Q: What is the target, and where does the binder sit on it?

A: The target is the bacterial protein YtsP. The site is a mostly helical surface with an adjoining loop, where leucines lie among polar side chains. All structures and binding outcomes here come from computation, and none is a measurement.

Q: The target sequence is: MKEDLLNRQLETLLANETNLIANLANASALLYHSLPEINWAGFYLYDEGKDELVLGPFQGNVACVRIQMGKGVCGNSFLEQKTLLIKDVSTFKGHIACDAASRSEIVIPLSKKGSRIGVLDIDSPKTARFKEEDRCRLERFAEILLKSC

The starting minibinder, 94 residues long, is: SIEEAALQLRKAIVISLVPILAALGQTKRLVEASGSPKTPEWFRELREHPARIKKLQEELFEIEPTDLKELRKLQAKIKEELARIAAFKARVRQ

How do they meet?

A: On binder helix 1, Leu7 rests against target Ala15 and Asn16. Lys11 lies along target Thr12, Leu13 and Ala15, hydrogen-bonding to the Ala15 backbone. Val14 meets target Gln9, Thr12 and Leu13, and Val18 meets target Leu30 and His33. On binder helix 2, Gln57 touches target Leu5, while Phe61 covers target Leu5, Arg8 and Gln9.

Q: After the substitutions Glu58Lys+Phe61Val, does the binder bind more or less avidly?

A: Far less avidly, the predictions suggest, with no reliable pose. Binder Glu58 only grazes target Leu5, so losing the broad Phe61 ring is the likelier cause, though the charge reversal may contribute.

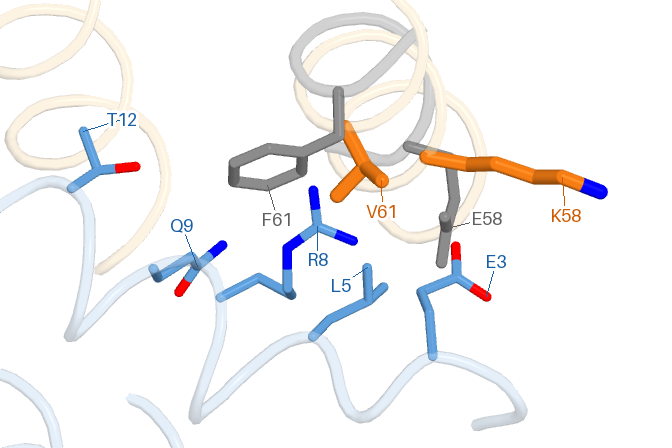
Binder Glu58Lys+Phe61Val near target Leu5, Arg8 and Gln9, with old side chains gray, new ones orange and target residues blue. The close-ups each come from a single predicted structure, whose polar contacts are dashed; a bond that most other predictions lack is treated as absent in the text.

Q: Does the Val14Gln+Val18Trp variant improve binding?

A: No, it is a large predicted regression, and the binder cannot be placed with confidence. Both valines sit against target leucines, where a polar amide and a bulky indole may fit poorly.

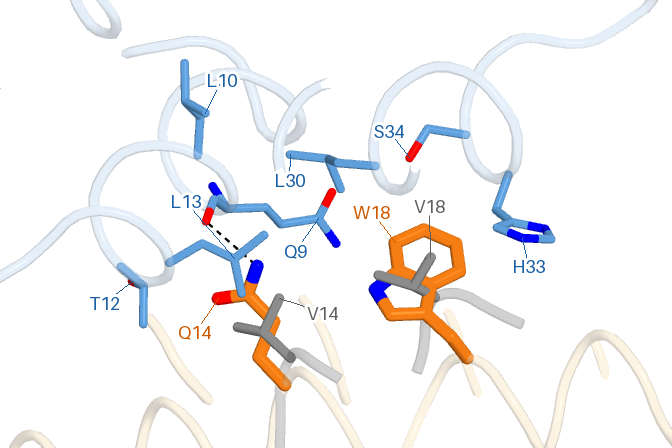
Binder Val14Gln+Val18Trp near target Thr12, Leu13, Leu30 and His33.

Q: Does Val14Tyr+Gln57Asn leave binding unchanged?

A: No, predicted binding drops sharply, leaving no dependable complex. Tyrosine may crowd the space by target Thr12 and Leu13, while the shorter asparagine may not reach target Leu5.

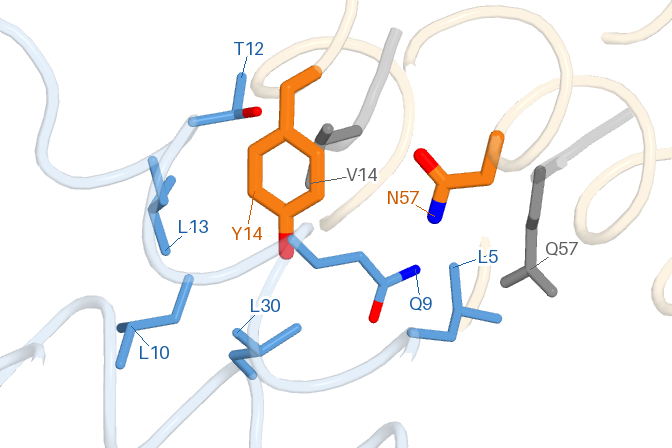
Binder Val14Tyr+Gln57Asn near target Leu5, Gln9, Thr12 and Leu13.

Q: After Leu7Phe+Lys11Val, is binding tighter or weaker?

A: Much weaker, as modelled, and the pose is uncertain. Both original residues touch the target loop at Ala15, and valine has neither lysine's reach nor its side-chain hydrogen-bond donor, which may matter there.

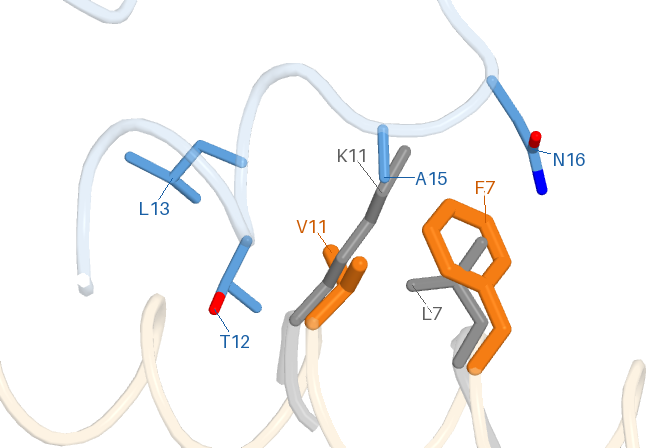
Binder Leu7Phe+Lys11Val near target Thr12, Leu13, Ala15 and Asn16.

Q: Is Lys11Arg+Phe61Asp an improvement?

A: No, computed binding is far worse, with no trustworthy arrangement to inspect. Arginine keeps the positive charge, so suspicion falls more on aspartate replacing the ring over target Leu5, although the effects cannot be separated.

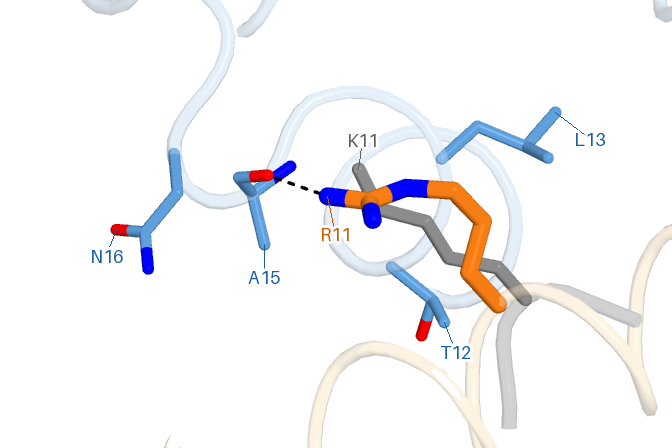
Binder Lys11Arg near target Thr12, Leu13, Ala15 and Asn16.

Q: Does binding stay the same with Lys11Ile+Val14Phe?

A: No, it is predicted to fall steeply, and no clear pose emerges. Isoleucine cannot make lysine's hydrogen bond to target Ala15, and phenylalanine may be too large for valine's place.

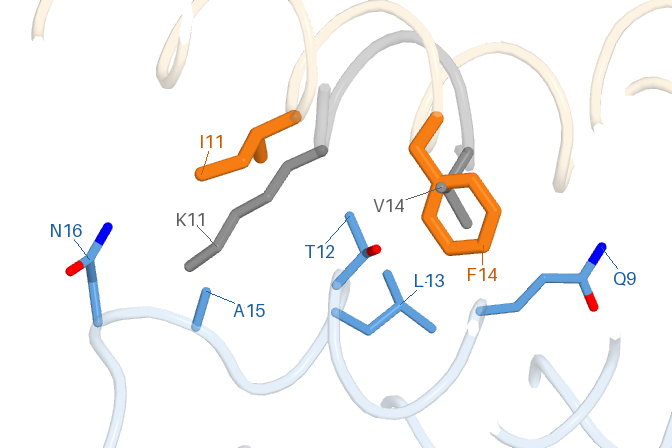
Binder Lys11Ile+Val14Phe near target Gln9, Thr12, Leu13 and Ala15.

Q: With Val18Met+Phe61Ser, does the binder hold on more or less tightly?

A: Far less tightly, by prediction, with its placement in doubt. Serine probably leaves target Leu5 largely uncovered, and methionine brings a longer chain to valine's spot by target Leu30 and His33.

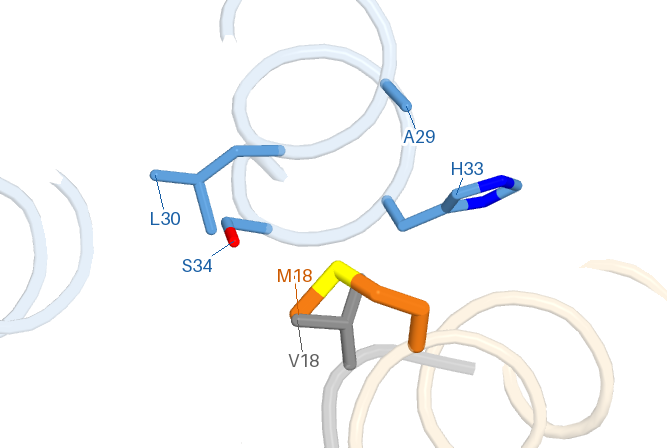
Binder Val18Met near target Ala29, Leu30, His33 and Ser34.

Q: Does Lys11His+Gln57Arg make a better binder?

A: No, a much poorer one is expected, without a credible pose. Histidine may be too short to reach the target Ala15 backbone, while arginine adds charge beside target Leu5.

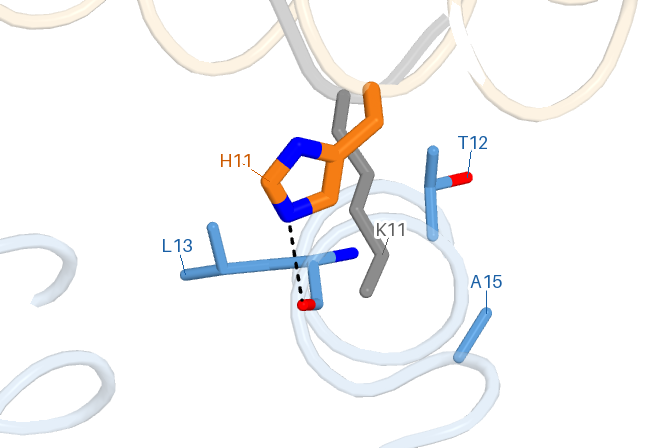
Binder Lys11His near target Thr12, Leu13 and Ala15.

Q: Is binding unaffected by Lys11Leu+Phe61Gln?

A: No, modelled binding goes far down, and the complex is unresolved. The pair removes both the amine that bonds to target Ala15 and the ring over target Leu5, and either loss could be responsible.

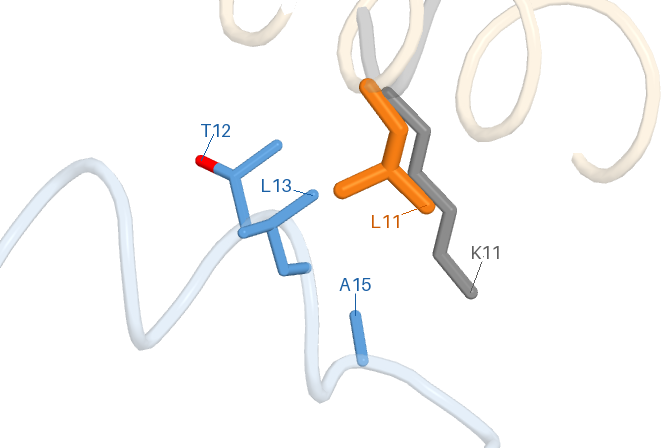
Binder Lys11Leu, laid onto the earlier design's pose, near target Thr12, Leu13 and Ala15.

Q: After Leu21Tyr+Gln57Arg, is binding more or less avid?

A: Less avid, the predictions indicate. On binder helix 1, Leu21 brushes target His33, and tyrosine only skims His33 and Ser34. Binder Arg57 keeps the contact with target Leu5 and adds a hydrogen bond to Gln9, so the contacts do not explain the decline. The starting sequence remains the best design so far.

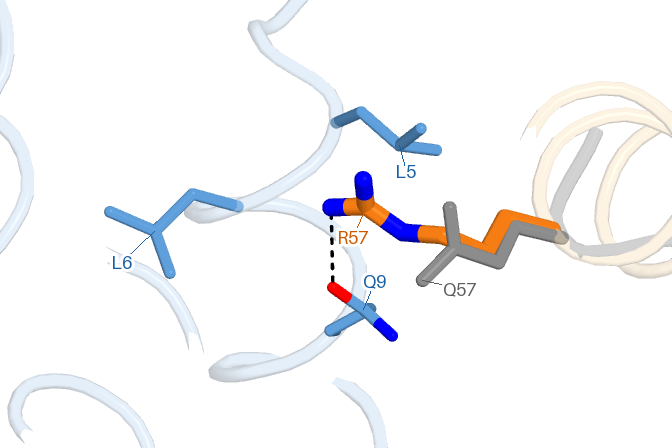
Binder Gln57Arg near target Leu5, Leu6 and Gln9.

Q: Does Ser16Gly+Pro50Arg represent an improvement?

A: Yes, a predicted improvement. Neither position, on binder helices 1 and 2 respectively, steadily touches the target before or after. Elsewhere, binder Leu21 and Ala22 settle against target His33, and binder Lys28 forms a salt bridge with target Glu37. Removing a helical proline may let the binder adjust its fit, but glycine could also contribute. Both substitutions carry forward.

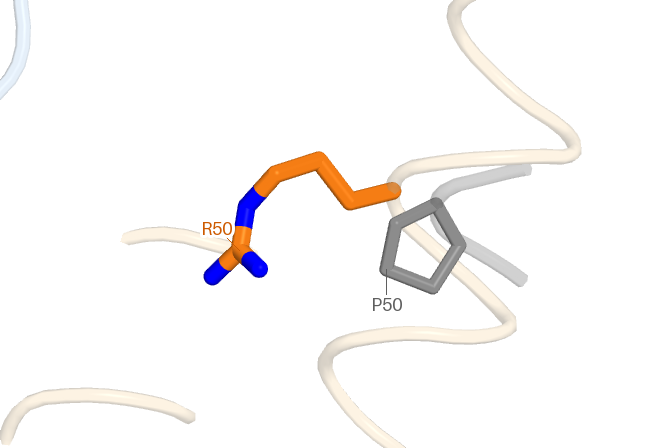
Binder Pro50Arg, with no target residue close enough to draw.

Q: On that new background, does Lys11Met+Leu17Gln leave binding unchanged?

A: No, computed binding goes down. Methionine still touches target Thr12 but loses the packing and hydrogen bond at Ala15, and binder Ala22 leaves target His33. Those losses seem to outweigh the gains: binder Gln17 hydrogen-bonds to target Gln9, which Leu17 only grazes, binder Ile15 meets target Leu13, and binder Glu32 no longer lies near the like-charged target Glu37.

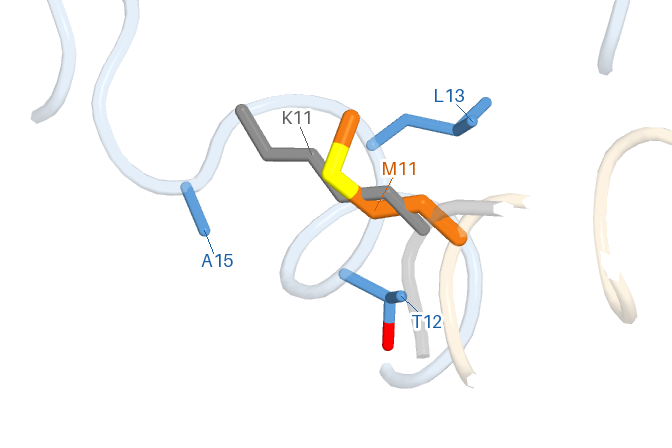
Binder Lys11Met near target Thr12, Leu13 and Ala15.

Q: After Pro19Ala+Leu24Ala, does the binder bind more or less avidly?

A: Far more avidly, as predicted. Neither helix 1 position has a lasting target contact, before or after. Alanine restores the backbone hydrogen-bond donor that proline lacks, plausibly steadying the helix. Binder Glu32 also ceases to sit near target Glu37, which may ease repulsion. Neither substitution can be credited alone, and both join the best design so far.

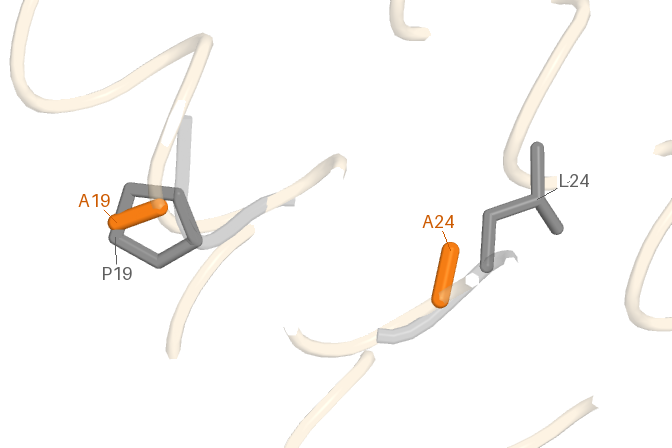
Binder Pro19Ala+Leu24Ala, with no target residue near enough to show.

Q: Does Lys11Phe+Phe61His improve on that design?

A: No, it is a large computed regression, with no convincing pose. Phenylalanine cannot supply the hydrogen bond to target Ala15, and the smaller, more polar histidine may cover target Leu5 poorly.

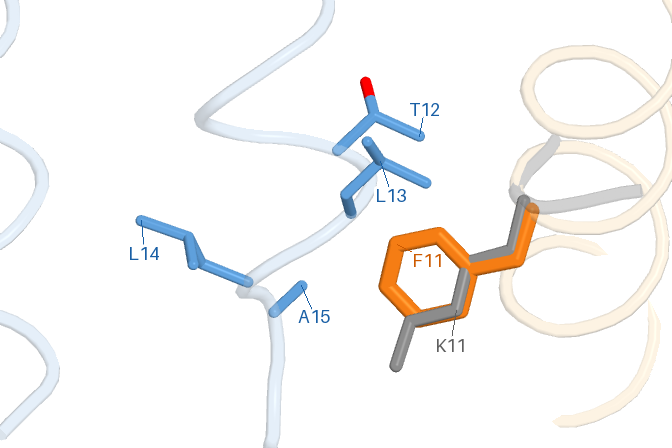
Binder Lys11Phe, overlaid on the earlier design's pose, near target Thr12, Leu13, Leu14 and Ala15.

Q: Does binding hold steady with Ile20Asn+Thr39Ala?

A: No, predicted binding goes up. These positions, on binder helices 1 and 2, make no persistent target contact in either form, but binder Arg50 gains a hydrogen bond to the backbone of target Ser34. The effect is presumably indirect, and both substitutions are kept.

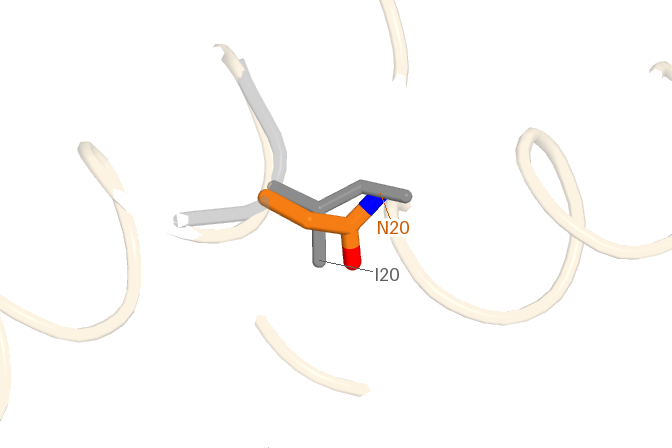
Binder Ile20Asn, with no target residue within drawing range.

Q: After Leu17Asn+Phe61Asp, is binding stronger or weaker?

A: Far weaker, as modelled. Binder residue 17 just brushes target Gln9 either way. Asp61 keeps contact with target Arg8 and forms a salt bridge with it, but gives up Leu5 and Gln9. A charge pair seems a poor substitute for the ring's broad packing.

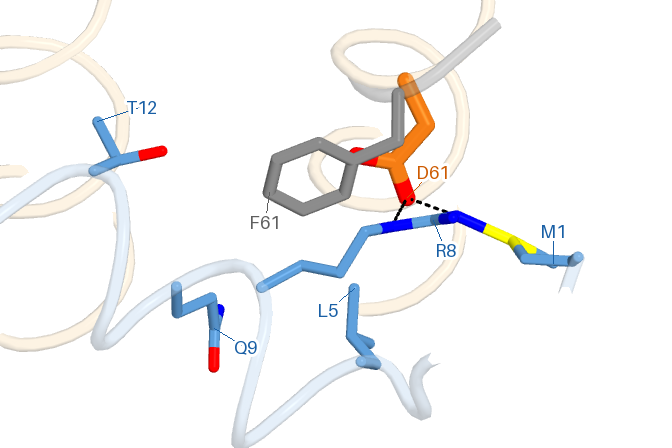
Binder Phe61Asp near target Leu5, Arg8 and Gln9.

Q: Is the Val14Leu+Ala22Ser variant an improvement?

A: No, a large regression is predicted. Leu14 still meets target Gln9, Thr12 and Leu13, and Ser22 still meets target His33. However, binder Lys11 loses its packing against target Thr12, as does binder Glu58 against target Leu5, although binder Gln57 gains a hydrogen bond to target Gln9. The larger leucine may nudge the interface out of place, though serine could share the blame.

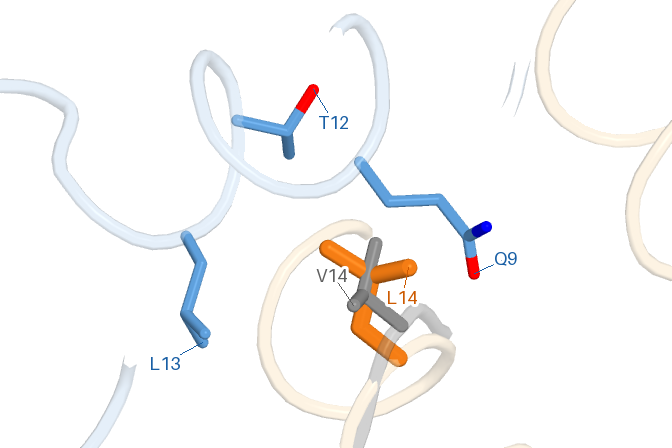
Binder Val14Leu near target Gln9, Thr12 and Leu13.

Q: Which design comes out best overall?

A: The one carrying Ser16Gly+Pro19Ala+Ile20Asn+Leu24Ala+Thr39Ala+Pro50Arg, predicted to bind far better than the start, with a confidently modelled interface. Its sequence is: SIEEAALQLRKAIVIGLVANLAAAGQTKRLVEASGSPKAPEWFRELREHRARIKKLQEELFEIEPTDLKELRKLQAKIKEELARIAAFKARVRQ

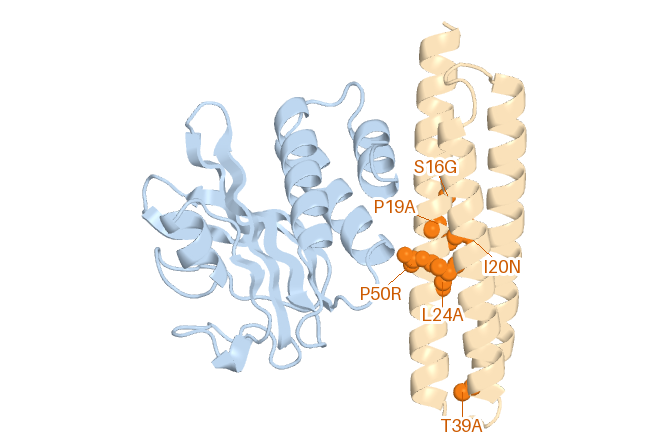
The whole final complex, with the target pale blue, the binder pale orange and side chains that differ from the start as orange spheres.

Q: What does this target want from a binder?

A: The predictions favor keeping the binder's central contacts: aromatic Phe61 across target Leu5, Arg8 and Gln9, compact Val14 by target Leu13 and Val18 by target His33, and nonpolar Leu7 with long, hydrogen-bonding Lys11 at the target's Ala15 loop. Around these, binder Lys54, Gln57 and Glu58 flank target Leu5, binder Leu21 and Ala22 meet target His33, and the binder's positive Lys28 and Arg50 reach target Glu37 and the Ser34 backbone, respectively.

They disfavor variants that enlarge the valines or replace Lys11 or Phe61, though paired substitutions leave each residue's share uncertain. An added hydrogen bond or salt bridge does not ensure a gain. The predicted gains all come from changing positions with no steady target contact at the time, including the helical prolines, while leaving the central side chains intact.